# Shaping a nanobody against a Halorhodospira TonB domain protein

The target is a TonB C-terminal domain-containing protein from Halorhodospira, possibly just one domain of it. The site spans a helix face, a strand and nearby loops.

Target sequence: MDQEREAQRQQQLDDERQRLQQERQQAEEQQRLEGLQNRYMRAIADSVESSWSRPRGTPEGLEAVIRVSFTRDGTVRRVEVVDGSGDSGFDRSVEQAVHRASPVPFPDSDEAALQQRMSTITFRFAPDRS

Starting nanobody: QVQLVESGGGLVQAGGSLRLSCAASGSIFSTNDMGWYRQAPGKQRDFLAVITTGGSPSYADSVKGRFTISRDNAKNTAYLQMNSLKVEDTAVYYCAATPGSRRFAFYWGQGTQVTVSS

Predicted complex (target, then binder):
Amino acid sequence: MDQEREAQRQQQLDDERQRLQQERQQAEEQQRLEGLQNRYMRAIADSVESSWSRPRGTPEGLEAVIRVSFTRDGTVRRVEVVDGSGDSGFDRSVEQAVHRASPVPFPDSDEAALQQRMSTITFRFAPDRS
Amino acid sequence: QVQLVESGGGLVQAGGSLRLSCAASGSIFSTNDMGWYRQAPGKQRDFLAVITTGGSPSYADSVKGRFTISRDNAKNTAYLQMNSLKVEDTAVYYCAATPGSRRFAFYWGQGTQVTVSS
């Protein structure tokens, strides 16, 4: 009876230790994936900006919101203007820059979950923002 | 998935103040400029303020002098202090994180509603 109660207490302590360790491991993995995603997002931004050419006659201060989908190797599949700048030349220049950046730096198959998270991205491009 | 979480929105009378907060993971916060935007119904999303990783703020003319952006690196949180609120400030307010000085905003919060009543 006392041995049985002590065994139940030990099992509860072991279960709690395992649960806390699992929670810590999940938090560590989430932080790793966020850090890796941020590095890829920076690389994609660099690639798109490097490929962008300012169209002639475009006012300063224009911004556009663009949605891009990718294949698993970072090849651009589709580019959509979600919220245009009001200037079709500017919007087209951003679309063209995305296509020229293809294929972008992209997670490989060792990071399949991150590939899925990044299969579609949406960004605001505002080249005149300081 | 990388997430930013806004808080602090609500209903406030004209002339009043609110402070908005934006929490991010440490890996995103430490490597990104943090920005605030707003969107009123039927309008485009407007830039309000940005603060660099080094703590240098910049503001849209429409809010300069009334709004103050700041960041607390120990808490991985950016703030927007909004004073002298006007009915025209009614909007959904969004936090964003941008990679360095690239002028891209990749990460967004879900938004927090601010309603300014007269």

Numbering runs sequentially along each chain, without an antibody scheme. All structures are computed, and each outcome comes from comparing predicted interfaces rather than from measurement.

At the start, the binder's CDR1 loop meets the target helix, CDR3 reaches both helix and strand, and framework residues lie against target Glu34, Arg124 and Arg129.

## Trial 1

What does N32D/Y107H, in CDR1 and CDR3, do to the starting design?

Result: The variant is predicted to bind more weakly. Binder Asn32 and Tyr107 both hydrogen-bond to target Asn38. Aspartate lacks asparagine's donor group and histidine is shorter than tyrosine, so both bonds may suffer, although no reliable pose emerges to show it.

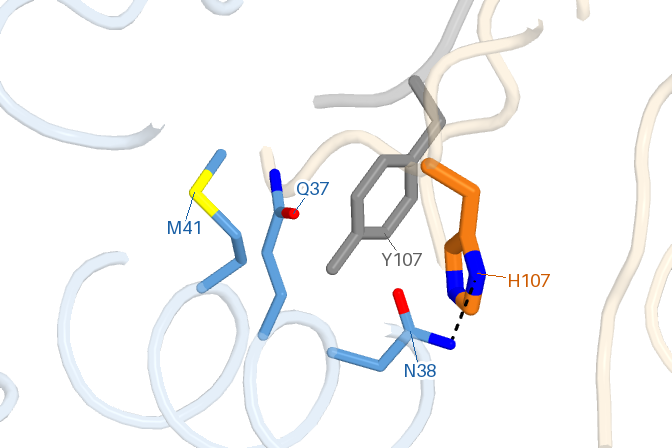
Y107H near target Gln37, Asn38 and Met41, with the old side chain gray, the new one orange and target residues blue. These views use one predicted model apiece and draw its polar contacts as dashes; the text follows the consensus of the predictions, so the two can differ.

## Trial 2

How does F106I/Y107R, replacing two CDR3 aromatics, fare?

Result: It is computed to be unfavorable. Binder Phe106 rests against target Met41, Ala45 and Phe123, while its neighbor Tyr107 bonds to target Asn38. The variant's placement is uncertain, but a branched side chain and a charge may fit this largely nonpolar patch poorly.

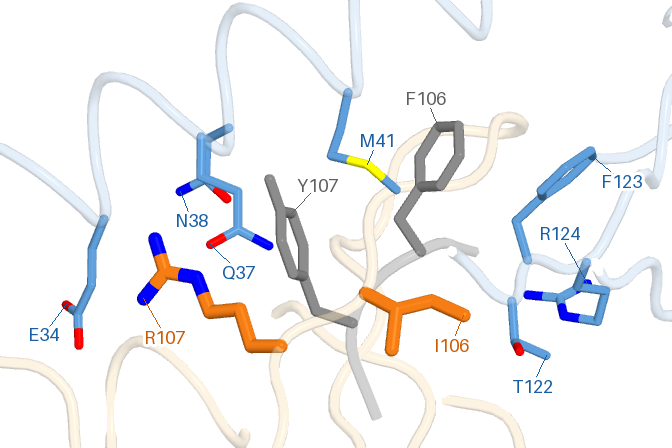
F106I/Y107R with target Asn38, Met41, Phe123 and Arg124.

## Trial 3

What follows from S27D/A105E/Y107T, which adds acids to CDR1 and CDR3?

Result: These changes are predicted to destabilize the complex. Binder Ser27 grazes the helix around target Glu34, and binder Ala105 pairs its backbone with target Arg124. The new contacts cannot be assigned. An aspartate might repel Glu34, and threonine is probably too short to keep the tyrosine's bond to target Asn38.

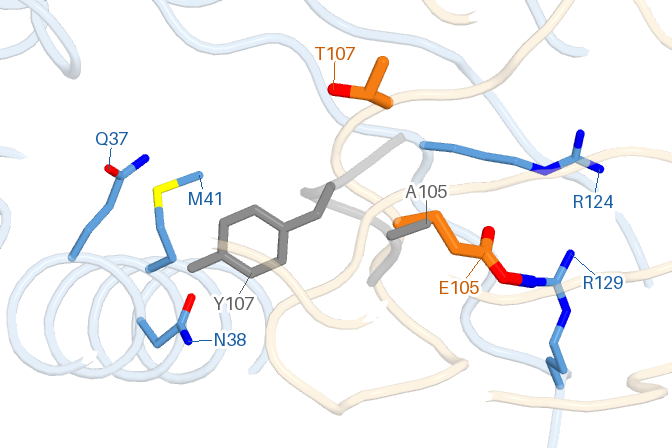
A105E/Y107T with target Asn38, Met41, Arg124 and Arg129.

## Trial 4

Does R103Y/F106L, within CDR3, help or hurt?

Result: Weaker binding is predicted. Binder Arg103 lies along target Ala126 and Pro127, hydrogen-bonding to their backbones, and binder Phe106 covers the patch around target Met41. A rigid tyrosine may follow that loop less easily than arginine, but without a dependable pose neither change can be singled out.

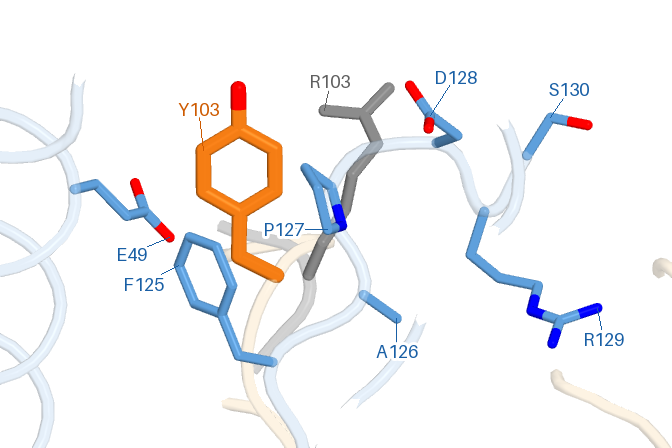
R103Y with target Glu49, Phe125, Ala126 and Pro127.

## Trial 5

What happens when R103F/Y107L makes CDR3 more hydrophobic?

Result: The pair is computed to be unfavorable. The old side chains hydrogen-bond to target Pro127's backbone and to target Asn38, which neither phenylalanine nor leucine can do. That is a plausible cost, though the new arrangement is unresolved.

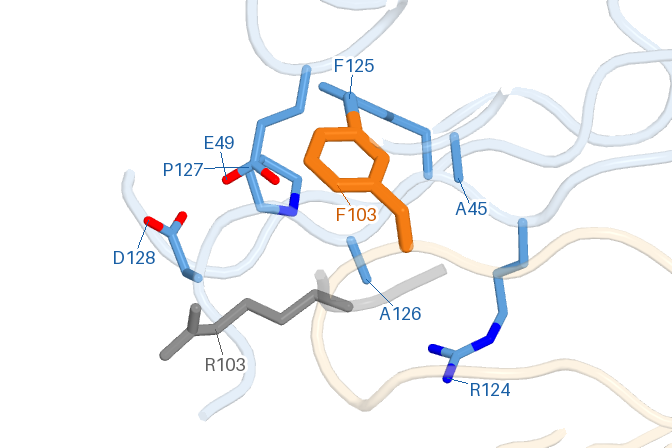
R103F with target Glu49, Phe125, Ala126 and Pro127.

## Trial 6

How does the complex respond to T53I/P99V/A105I, spanning CDR2 and CDR3?

Result: This variant is predicted to bind more tightly and becomes the best design so far. Binder Ile105 keeps the backbone bond to target Arg124 and adds packing against it. Binder Val99 leans on target Arg42 as proline does, while position 53 has no lasting contact either way. Arginine's hydrocarbon stem can accept a nonpolar neighbor, which may explain the gain, but the three changes are not separated.

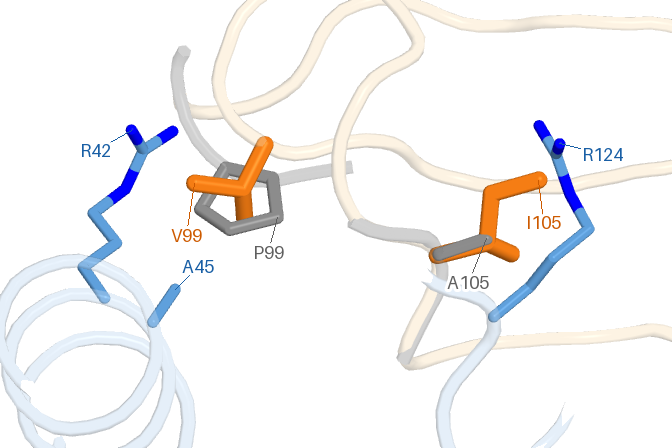
A105I/P99V with target Arg42, Ala45 and Arg124.

## Trial 7

What does R103K/F104L/Y107L do to this design's CDR3?

Result: It is predicted to destabilize the complex greatly. Binder Phe104 nestles among target Ala45, Val48, Glu49, Phe123 and Phe125, bridging helix and strand. Binder Arg103 here forms a salt bridge with Glu49, and binder Tyr107 bonds to target Asn38's backbone. No trustworthy pose results. Leucine may underfill the ring's pocket while the polar links are also disturbed.

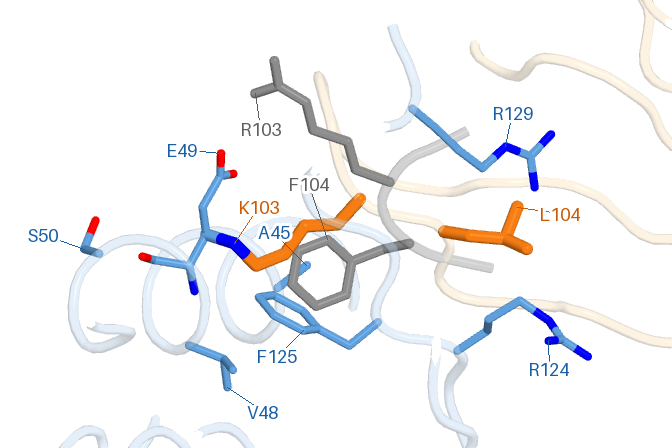
R103K/F104L with target Ala45, Val48, Glu49 and Phe125.

## Trial 8

What about T31D/V99L/I105F, with an acid in CDR1 and more bulk in CDR3?

Result: The variant is predicted to bind more weakly. Binder Thr31 hydrogen-bonds to target Asn38 and, through its backbone, Arg42. Binder Val99 and Ile105 touch target Arg42 and Arg124, respectively. The replacements cannot be placed with confidence, so the contacts leave the loss unexplained.

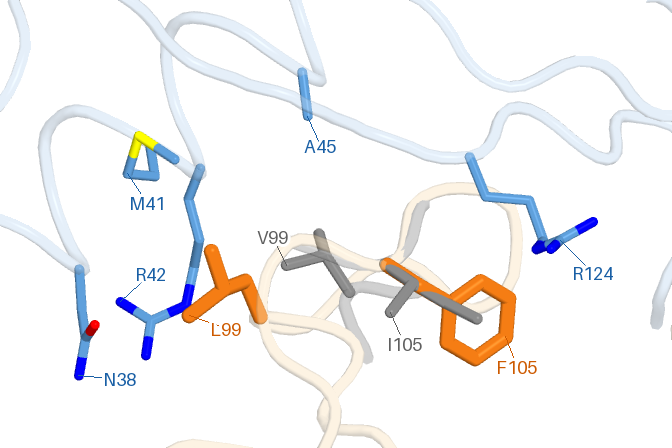
I105F/V99L with target Met41, Arg42, Ala45 and Arg124.

## Trial 9

What comes of shrinking two CDR3 side chains with F104V/Y107N?

Result: The pair is computed to be strongly unfavorable. Its geometry is uncertain, but valine probably cannot span the space between target Val48 and Phe125 as the ring does. Asparagine, though polar, may fall short of target Asn38.

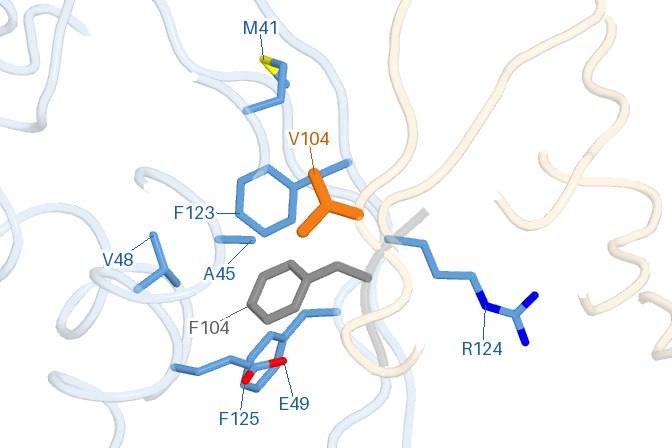
F104V with target Ala45, Val48, Phe123 and Phe125.

## Trial 10

What comes of redistributing CDR3's bulk with I105W/F106A?

Result: The variant is predicted to bind much more tightly, and both changes carry forward. Binder Trp105 retains the backbone bond to target Arg124 without isoleucine's packing. Binder Ala106 only brushes target Met41, Thr122 and Phe123, giving up phenylalanine's broader contact.

These local losses do not explain the gain. Elsewhere, binder Tyr37 acquires a hydrogen bond to target Glu63, and binder Arg102 settles against target Ser130 and bonds to its backbone. The pair may therefore let the nanobody seat itself differently.

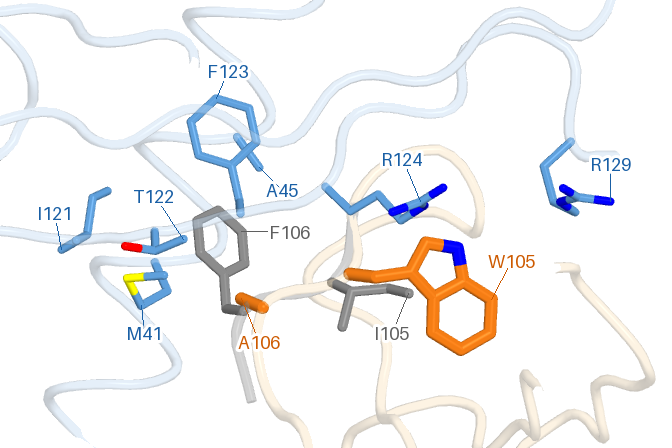
F106A/I105W with target Met41, Thr122, Phe123 and Arg124.

## Trial 11

How does T52S/R102S/R103N, which trims CDR2 and removes two CDR3 charges, fare?

Result: It is predicted to stabilize the complex and becomes the best design so far. Binder Asn103 trades the salt bridge with target Glu49 for a hydrogen bond, keeps its backbone pairing with target Ala126 and adds contact with target Phe125. Binder Ser102 gives up target Arg129 and Ser130 and just skims the helix, while position 52 still has no steady partner. Binder Ile28 and Tyr37 gain packing on target Glu34 and Glu63, respectively. Smaller polar residues may together allow a closer fit.

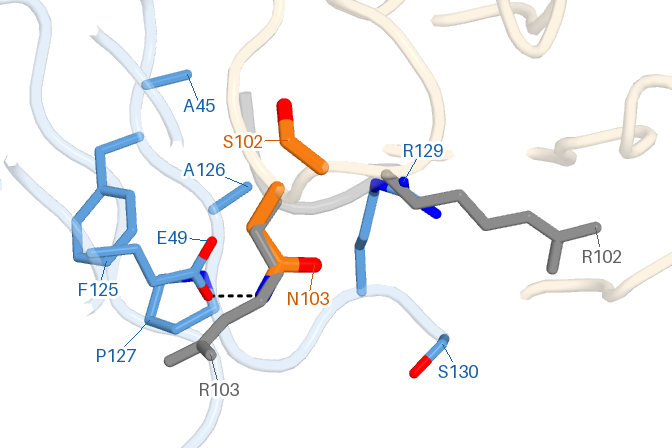
R103N/R102S with target Glu49, Phe125, Ala126 and Ser130.

## Trial 12

Does adding charges to CDR2 and CDR3 with V50R/G100D help or hurt?

Result: The changes are computed to be unfavorable. Both positions previously make only glancing contact. Binder Arg50 now bonds to target Arg129's backbone and touches Ser130, and binder Asp100 forms a salt bridge with target Arg42. However, binder Ile28 and Asn103 lose their packing on target Glu34 and Glu49. The new bonds may not repay that loss and the cost of stripping water from charges.

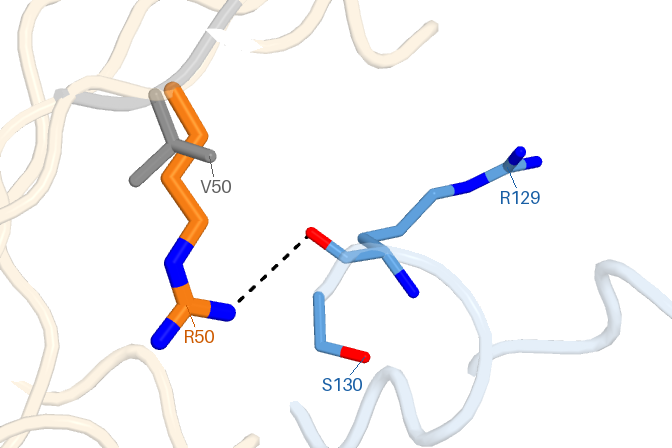
V50R with target Arg129 and Ser130.

## Trial 13

What is the effect of S27H/V99R/Y107S, across CDR1 and CDR3?

Result: Much weaker binding is predicted. In the best design so far, binder Ser27 and Tyr107 hydrogen-bond to target Glu34 and Asn38, and binder Val99 fits against target Met41, Arg42 and Ala45. The variant finds no convincing pose. Arginine may crowd that spot and repel Arg42, while both hydrogen bonds are at risk.

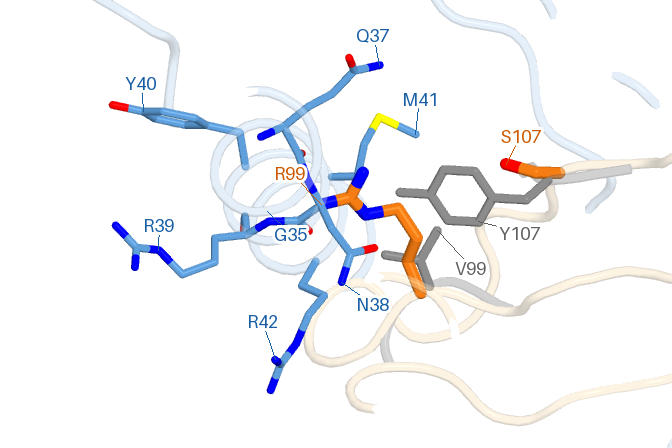
V99R/Y107S laid onto the earlier design's pose, with target Asn38, Met41 and Arg42.

## Trial 14

Where does S58E/V99Q/F104D, making CDR2 and CDR3 more polar, lead?

Result: It is predicted to destabilize the complex severely. Binder Ser58 has no consistent target contact, but Val99 and Phe104 both cover nonpolar target surface. Although the new contacts are unknown, polar replacements probably suit it poorly, especially an aspartate near target Glu49.

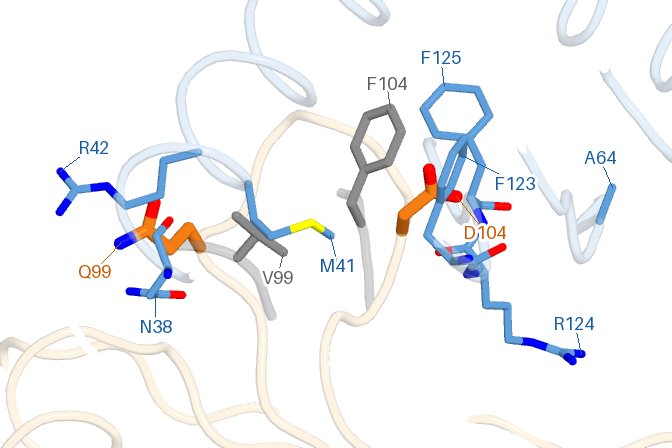
F104D/V99Q laid onto the earlier design's pose, with target Met41, Arg42, Phe123 and Phe125.

## Trial 15

What happens when V99P/N103R/W105I restores three earlier CDR3 residues?

Result: The combination is computed to be highly unfavorable. It alters the binder's packing around target Arg42, its hydrogen bond to target Glu49 and the residue paired with target Arg124, leaving no well-defined pose. Each restored residue is accommodated in an earlier design, so their value may depend on neighbors such as binder position 106.

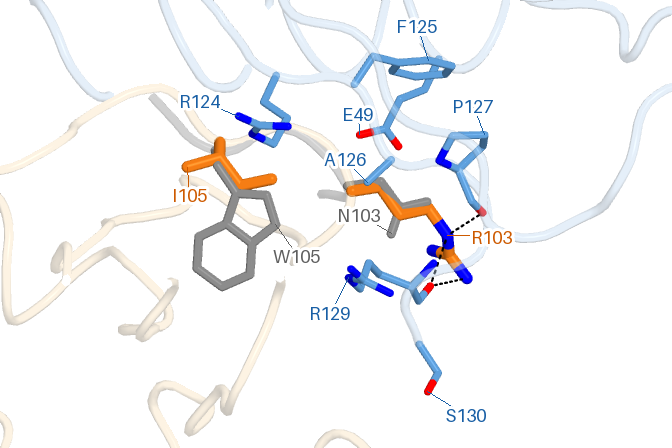
N103R/W105I with target Glu49, Arg124, Phe125 and Ala126.

## Trial 16

How does S27E/F104N, in CDR1 and CDR3, compare?

Result: This variant is predicted to bind far more weakly. Glutamate replaces a serine bonded to target Glu34, inviting repulsion, and asparagine replaces the ring lodged between helix and strand. Either could contribute, and the pose is too uncertain to decide.

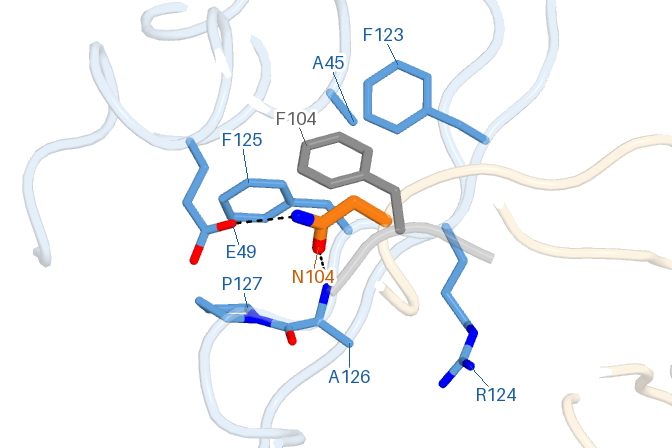
F104N with target Ala45, Glu49, Phe123 and Phe125.

## The overall best design

The design from trial 11 is the best overall, carrying T52S/T53I/P99V/R102S/R103N/A105W/F106A. It is predicted to bind much more tightly than the start, with a confidently modelled interface.

Final sequence: QVQLVESGGGLVQAGGSLRLSCAASGSIFSTNDMGWYRQAPGKQRDFLAVISIGGSPSYADSVKGRFTISRDNAKNTAYLQMNSLKVEDTAVYYCAATVGSSNFWAYWGQGTQVTVSS

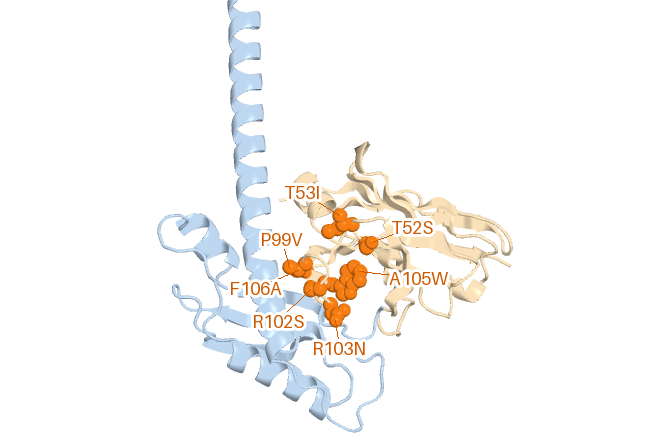
The final complex, with the target pale blue, the binder pale orange and side chains that differ from the start as orange spheres.

## What this target wants

The predictions favor a CDR3 that places Phe104 between the target's helix and strand, flanked by backbone bonds from binder positions 103 and 105 to target Ala126 and Arg124. In the binder, they favor compact, nonpolar Val99, small polar Ser102 and Asn103, and bulky Trp105 paired with small Ala106. These preferences come from combined changes, so individual contributions remain inferences.

Along the helix, the predictions favor neutral hydrogen-bonding groups: binder Ser25 and Ser27 for target Glu34, and binder Thr31, Asn32 and Tyr107 for target Asn38. The framework aromatics Tyr37, Phe47 and Trp108 cover target Glu63, Arg124 and Arg129.

Every variant replacing binder Phe104 or Tyr107 is predicted to bind more weakly. The predictions also discourage acids in CDR1, long or polar side chains at binder position 99, and added charges that gain bonds at the expense of existing packing.